The target is histidine biosynthesis bifunctional protein HisIE: MSNYELEEGKRLNLDFKKLRKVANCDTDVLPAVAQDAQTGEVLILGYVNALALDTARETGMATFWSTSRNELWIKGKTSGDFLKLEEVRVNCEQNSLLYLVTPAGKGACHTKESTGQARSGCYYRRLDADGSLSFVRPEPTE

The starting binder is an antibody Fv: VH: QVQLVQSGAEVKKPGASVKVSCKAFGYTDLYTLIHWVRQAPGQGLEWVGWIFLLRGNTRYAQKFQGRVTMTRDTSISTAYMELSRLRSDDTAVYYCARQVLDGGVTLSSWGQGTMVTVSS VL: DIQMTQSPSSVSASVGDRVTIACQASQYIDFLLNWYQQRPGKAPQLLIYKASSLESGVPSRFSGSGSGTDFTLTINSLQPEDFATYYCQQYSSTRFTFGGGTKLEIK

Predicted complex (target, then binder):
């Protein structure tokens, strides 16, 4: 499946092997969700180790650990759409994090709508009752 | 490749201040910490602190808190470390070193070092 | 602060020898450990990152191992250019700490 079809298509192709890949990472991580502090929109889910969390707190930038590249990852660096860190919340069992953020630009996802408009977050497709994907924001009718 | 070039050697009296510069040449990435690490003659490496080039915020080792100030001027790709109330045991070579945050967790680029001598 | 303890503080060895240098962290740091080589009068150079990954251009006779709190740098078949001081450095936080160094001298 092409990257375009994976990111823009309507066929469901979930990677259930994801957590096995995460568990094979050389460092212990836990999940972190980035949520827009103003709108409440959930933007992205990533993983953090102790270094990524310390980096996020010390620099003021939402920072994750790339479990595939085994290195620090700063969302939006290339586009200038970094996520300013407002607050870190911890869940009841202390095994997941919530990053409350303010996006510096228009979107937190590397993908764009066909109009060129950046997507606010990475959850831009819904799973429909028939098992296919549809866009949460329908494309404008020509 | 990025190269870091530091200011020249300094001789200071106890109680004075010193300001060392570290200029980056080549491609520079603002998602970067500039670390300062010192080494007294015949001694090991000692971390002093860092400055984040994008936002200008800093973190210092507790030993230096209150005596060190790190600043930067991104328009000329230069970071600075100022150490005040100098003592003879501050005599050391002071290095700057670059850590690119995205993808880089290492001090891959180091300046040539600046000798600071504190003597009466 | 995380304390890094290196041993030995110095070692004498001959060209062709195998040398092992140990580094211990005062608390768990996963694999977040670097090794540096410093030749006299020069700035340190990165040798190994992530405990076991060789930096580009580093000869394969260098290897790193360990995780958690105990780490090892090994030089197989020592060469004349390897006589230097070696430092471990933790980066489990942005507040770095270095080991005390291990000076490798020619016998």
């Amino acid at each position: 499946m092409s990257n375009y079809e994976l990111e823009e298509g309507k066929r469901l192709n979930l990677d259930f092997k994801k957590l096995r890949k995460v568990a094979n990472c050389d460092t212990d991580v836990l999940p972190a969700v980035a949520q827009d502090a103003q709108t409440g929109e959930v933007l992205i889910l990533g993983y953090v180790n102790a270094l990524a969390l310390d980096t996020a707190r010390e620099t003021g930038m939402a920072t994750f650990w790339s479990t595939s590249r085994n290195e620090l990852w700063i969302k939006g660096k290339t586009s200038g759409d970094f996520l300013k860190l407002e607050e870190v919340r911890v869940n009841c069992e202390q095994n997941s994090l919530l990053y409350l953020v303010t996006p510096a630009g228009k979107g937190a996802c590397h993908t764009k709508e066909s109009t060129g408009q950046a997507r606010s977050g990475c959850y831009y497709r819904r799973l429909d009752a028939d098992g296919s994907l549809s866009f949460v924001r329908p494309e404008p009718t020509e | 490749q990025v190269q870091l070039v530091q200011s020249g050697a300094e001789v200071k009296k106890p109680g004075a201040s010193v300001k060392v510069s570290c200029k980056a040449f080549g491609y520079t990435d603002l998602y970067t910490l500039i670390h300062w690490v010192r080494q007294a003659p015949g001694q090991g490496l000692e971390w002093v602190g860092w400055i984040f080039l994008l936002r200008g915020n800093t973190r210092y080792a507790q030993k230096f808190q209150g005596r060190v100030t790190m600043t930067r001027d991104t328009s000329i790709s230069t970071a600075y470390m100022e150490l005040s109330r100098l003592r003879s045991d501050d005599t050391a070579v002071y290095y700057c070193a670059r850590q690119v945050l995205d993808g880089g967790v290492t001090l891959s680029s180091w300046g040539q070092g600046t000798m600071v001598t504190v003597s009466s | 602060d995380i304390q890094m303890t290196q041993s030995p503080s110095s070692v004498s060895a001959s060209v062709g020898d195998r040398v092992t240098i140990a580094c211990q962290a005062s608390q768990y740091i996963d694999f977040l450990l670097n090794w540096y080589q410093q030749r006299p009068g020069k700035a340190p150079q990165l040798l190994i990152y992530k405990a076991s990954s060789l930096e580009s251009g580093v000869p394969s006779r260098f290897s790193g191992s360990g995780s958690g709190t105990d780490f090892t740098l090994t030089i197989n078949s020592l060469q004349p250019e390897d006589f230097a001081t070696y430092y471990c450095q933790q980066y489990s936080s942005t507040r770095f700490t270095f080991g005390g160094g291990t000076k490798l001298e020619i016998k």

The site spans a helical stretch of the target (L51, D54, T55, E58, T59), a hydrophobic group (M61, I74, F82) beside K77 and K84, a mixed segment from W65 to W73, and a loop bearing D26 and T27. Binder residues carry the prefix VH or VL, unprefixed residues are the target's, and numbering runs sequentially along each chain. Every structure and outcome here is a computer prediction, with nothing measured. Each round alters the parent, the best design so far.

Problem: True or false: VH Y31L costs the binder some predicted binding.

Solution: False; binding is predicted to hold. In CDR-H1, tyrosine lies against M61, I74, K77 and F82. Leucine loses M61 but keeps the others, suggesting that an aromatic ring is optional.

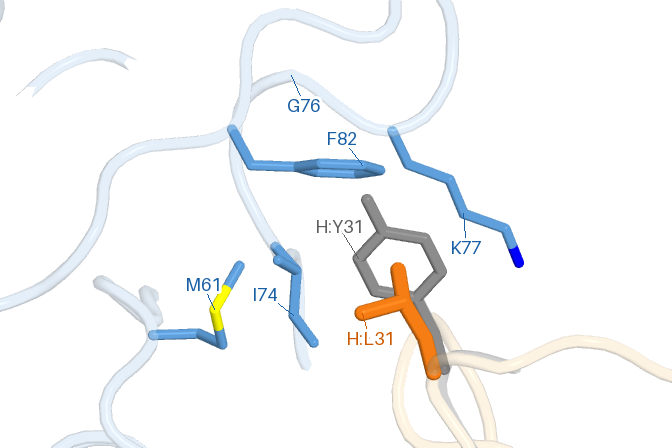
VH Y31L beside M61, I74, K77 and F82, with the old side chain gray, the new one orange and target residues blue. Throughout, dashed lines are the polar contacts of just the one model drawn; the description keeps to bonds found in a majority of the models.

Problem: Does VH Y31W make the binder stick better?

Solution: No, modelled binding stays roughly where it was. Tryptophan meets the same residues as tyrosine, and VH R55 picks up M61. The larger ring apparently fits without adding much.

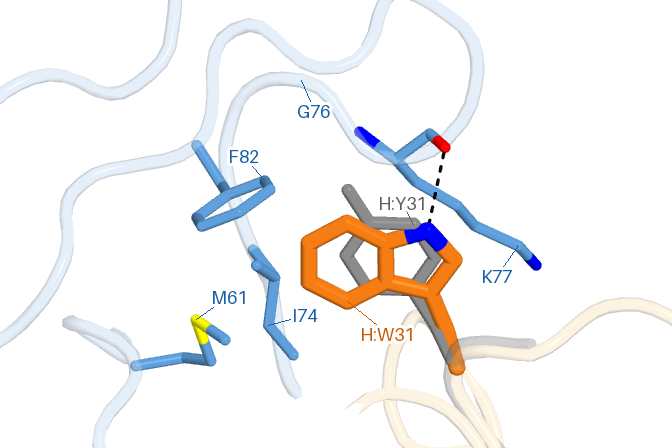
VH Y31W with M61, I74, K77 and F82.

Problem: Is the VH L101N version a better binder than the parent?

Solution: No, it is predicted to be far poorer. This CDR-H3 leucine rests on T55 and I74, while the asparagine variant cannot be placed reliably. An amide probably pays to shed water here without finding hydrogen-bond partners.

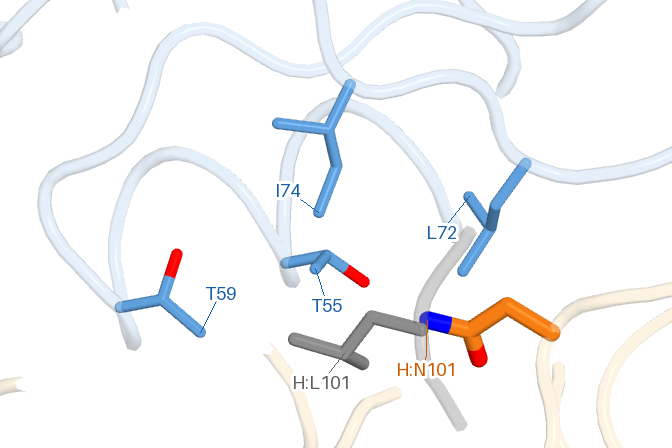
VH L101N laid onto the parent's pose, with T55, T59, L72 and I74.

Problem: Is VL Y28F worth pursuing?

Solution: Not for predicted binding, which is about level. The CDR-L1 tyrosine only grazes D28, and phenylalanine makes no lasting contact. Elsewhere, contacts are gained with T59, W65 and E71 and lost with D54 and I74, to no evident net effect.

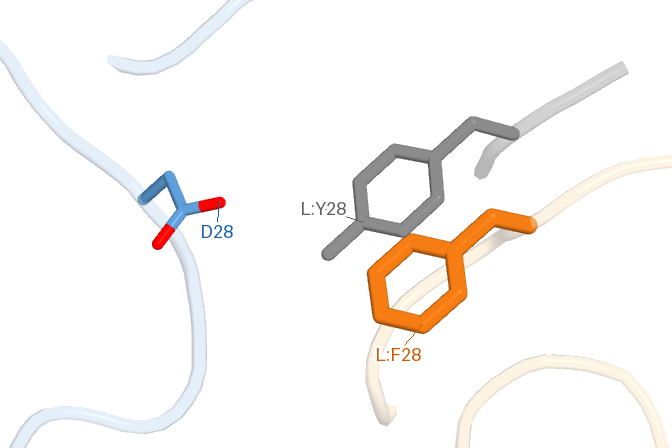
VL Y28F near D28 of the target.

Problem: Does VH F52W hurt binding?

Solution: Yes, severely, in the prediction. The CDR-H2 phenylalanine sits against T59 and M61, and with tryptophan no dependable binding arrangement emerges. The space may be too tight for a double ring.

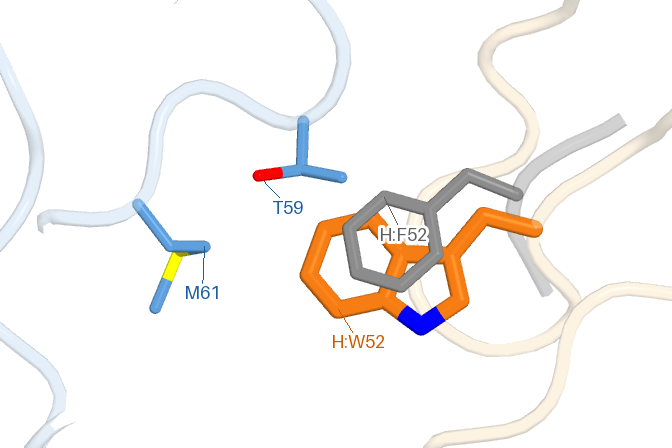
VH F52W with T59 and M61.

Problem: Can VL L32F be regarded as beneficial for engaging the target?

Solution: Yes, it is predicted to help. In CDR-L1, leucine touches L51, whereas phenylalanine reaches T27 and W65, and pairing with an aromatic neighbour plausibly helps. VL D30 also ceases to sit near the like-charged D28, while VL S93 loses D54. This variant becomes the parent.

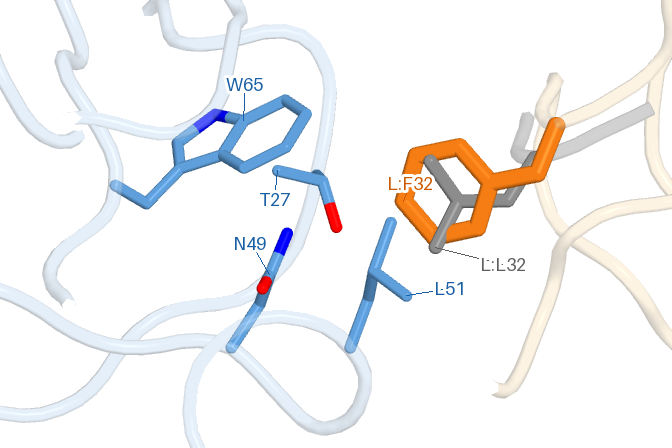
VL L32F among T27, N49, L51 and W65.

Problem: True or false: VH G104P sacrifices some binding.

Solution: False; it gains predicted binding. The CDR-H3 glycine hardly reaches E71, but proline settles against it and may also stiffen the loop. Meanwhile VL T94 shifts its hydrogen bonding from D54 to E58, and VH D102 loses its bond to the I74 backbone. The substitution is carried forward.

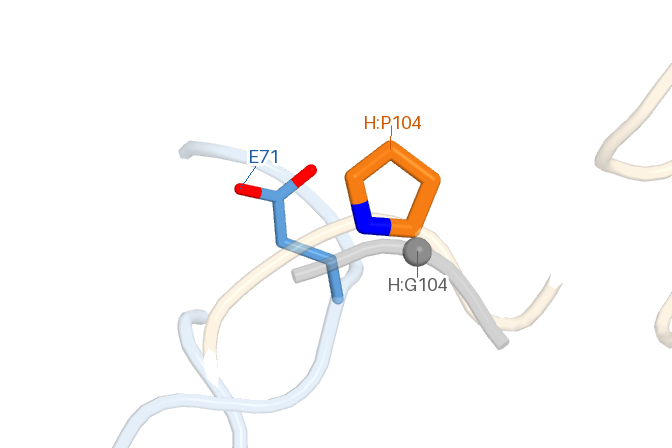
VH G104P next to E71.

Problem: Does VH R55D tighten the binder's hold?

Solution: No, modelled binding worsens. The CDR-H2 arginine hydrogen-bonds to the T59 backbone, despite lying near the positive K84. Aspartate only brushes T59, and VH N57 loses its contact there too. Removing the charge repulsion seemingly cannot repay those losses.

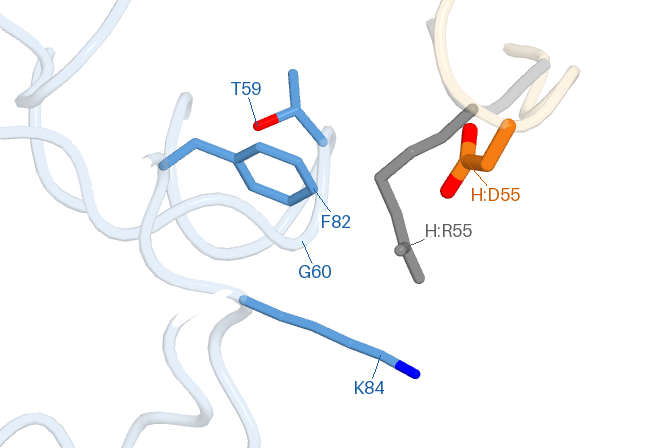
VH R55D with T59, G60, F82 and K84.

Problem: Does the VH N57S version outperform the parent?

Solution: No, they are predicted to be on par. In CDR-H2, serine keeps asparagine's hydrogen bond to the E58 backbone and gives up packing against T59, which appears dispensable.

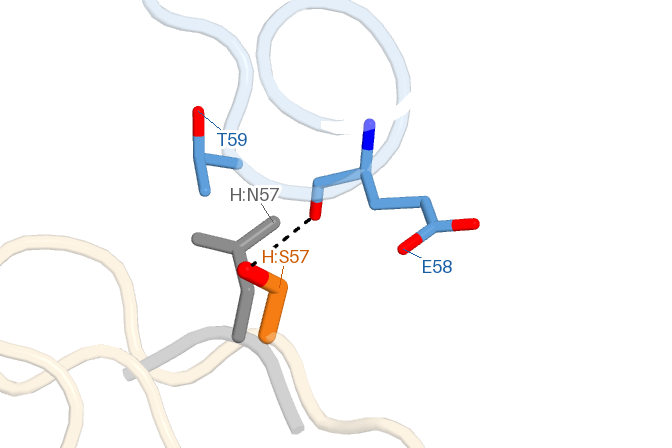
VH N57S beside E58 and T59.

Problem: Is the VL K50T variant worth taking further?

Solution: No, it is expected to bind worse. The CDR-L2 lysine forms a salt bridge with E71 and a hydrogen bond to the R69 backbone. Short, neutral threonine makes neither and merely skims N70, which likely explains the drop. VH P104 also loses E71, and VL F31 loses N70.

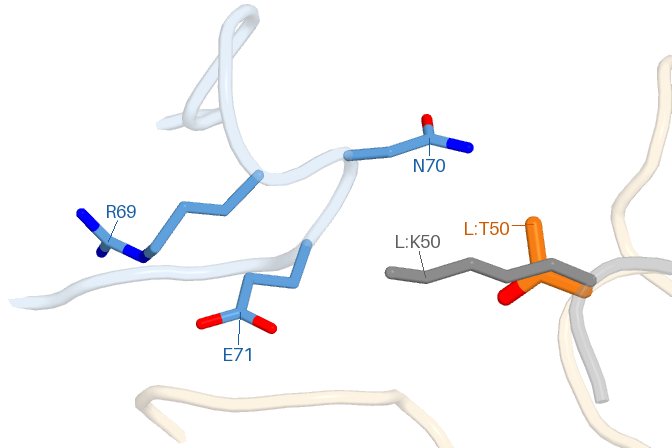
VL K50T with R69, N70 and E71.

Problem: Does VL D30N harm binding?

Solution: No, computed binding is essentially unchanged. This CDR-L1 position trades a hydrogen bond to T27 for one to the D26 backbone, while VL F32 loses touch with T27. The negative charge seems unnecessary.

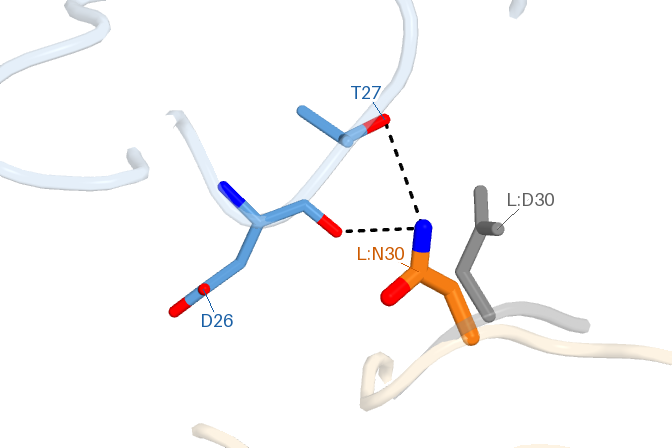
VL D30N beside D26 and T27.

Problem: Can VH Y31F be counted as a benefit?

Solution: No, its predicted effect is negligible. Phenylalanine keeps M61, K77 and F82 but loses I74, and VH R55 adds a hydrogen bond to the G60 backbone. As the earlier rounds here suggest, the tyrosine hydroxyl contributes little.

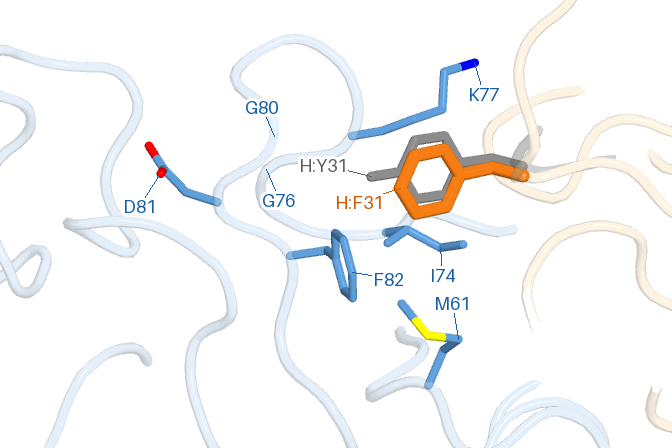
VH Y31F among M61, I74, K77 and F82.

Problem: True or false: VL T94H gives away some binding.

Solution: True, predicted binding falls. The CDR-L3 threonine contacts D54 and E58, hydrogen-bonding to the latter. Histidine bonds to D54 and T55 instead, and packing is lost between VH R59 and E58, VH N57 and T59, and VL F31 and N70. The larger side chain may unsettle the wider fit.

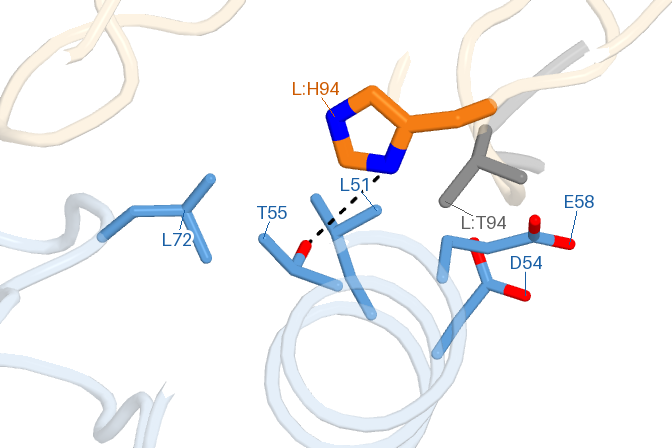
VL T94H with D54, T55 and E58.

Problem: Does VH N57Y help the binder stick?

Solution: No, modelled binding scarcely moves. Tyrosine retains T59 but drops the hydrogen bond to the E58 backbone, while VH R55 switches its backbone partner from T59 to G60. Taken with the serine round, this suggests that neither asparagine contact is essential by itself.

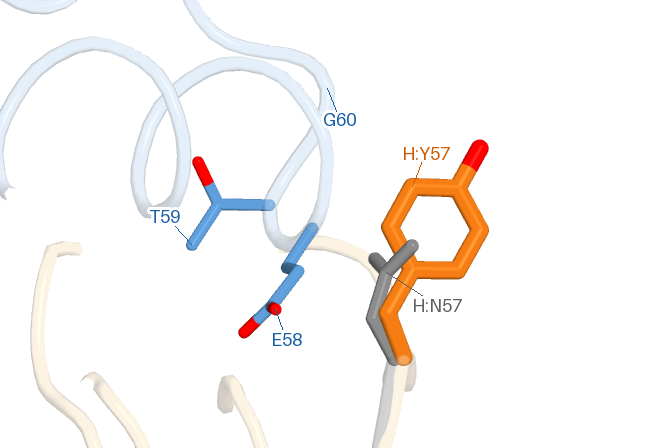
VH N57Y beside E58, T59 and G60.

Problem: Is VH F52K a better binder than the parent?

Solution: No, it is predicted to be much poorer. Phenylalanine's fit against T59 and M61 gives way to a complex too uncertain to interpret. Burying a charge is probably costly, and the tryptophan result suggests that shape matters too.

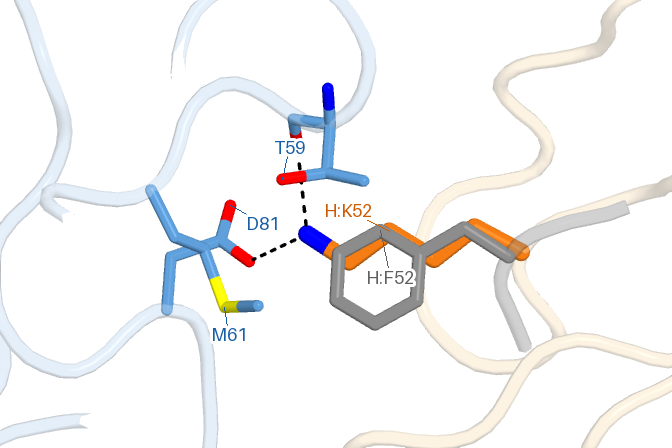
VH F52K with T59, M61 and D81.

Problem: Is VL S92A worth following up?

Solution: Not for binding, which is predicted to stay about the same. Serine and alanine alike make only glancing contact with L51, so this CDR-L3 hydroxyl appears to do little.

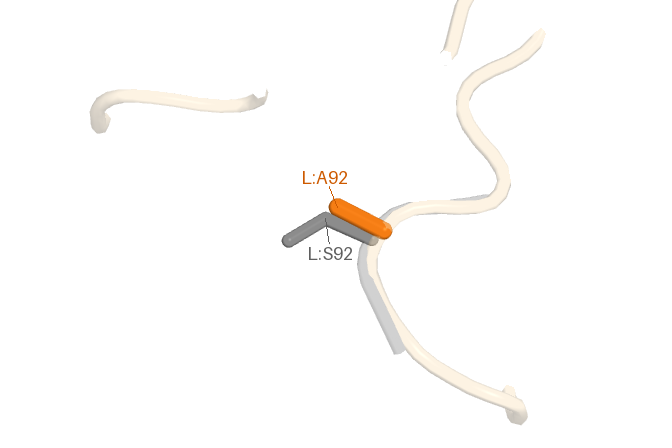
VL S92A, with no target residue near enough to draw.

Problem: Does VH R55F weaken binding?

Solution: No, it improves predicted binding. Arginine's hydrogen bond to the T59 backbone goes, as does its positive charge near K84, and phenylalanine lies across G60, M61, F82 and K84. Since aspartate also removes that charge yet fares worse, the new packing is the likelier cause. The substitution is kept.

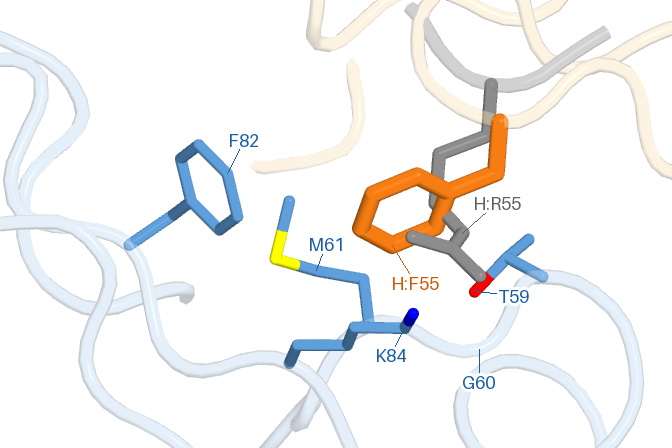
VH R55F among T59, G60, M61, F82 and K84.

The best design combines VL L32F, VH G104P and VH R55F, and is predicted to bind far better than the start, with a confidently modelled interface: VH: QVQLVQSGAEVKKPGASVKVSCKAFGYTDLYTLIHWVRQAPGQGLEWVGWIFLLFGNTRYAQKFQGRVTMTRDTSISTAYMELSRLRSDDTAVYYCARQVLDGPVTLSSWGQGTMVTVSS VL: DIQMTQSPSSVSASVGDRVTIACQASQYIDFFLNWYQQRPGKAPQLLIYKASSLESGVPSRFSGSGSGTDFTLTINSLQPEDFATYYCQQYSSTRFTFGGGTKLEIK

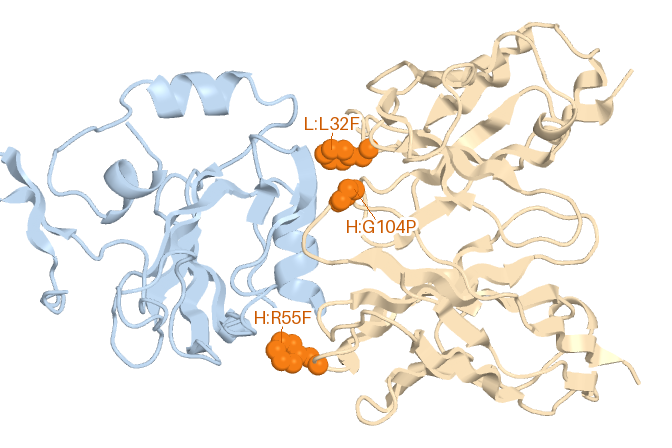
The final complex, with the target pale blue, the binder pale orange and side chains that differ from the start as orange spheres.

What, then, does this target want? The predictions favor nonpolar side chains over M61, I74 and F82: phenylalanine at VH 52 and VH 55, leucine at VH 101, and a sizeable hydrophobic residue at VH 31, where tyrosine, leucine, tryptophan and phenylalanine serve about equally. They also favor phenylalanine at VL 32 against W65, proline at VH 104 and lysine at VL 50 against E71, and threonine at VL 94 by E58. Salt bridges from VH R59 to E58 and VH D102 to R69, and a backbone hydrogen bond from VH G103 to L72, also feature in the modelled interface, though no round tests them.

VH 57, VL 28, VL 30 and VL 92 tolerate the substitutions tried. The predictions argue most strongly against tryptophan or lysine at VH 52 and asparagine at VH 101, and also against aspartate at VH 55, threonine at VL 50 and histidine at VL 94.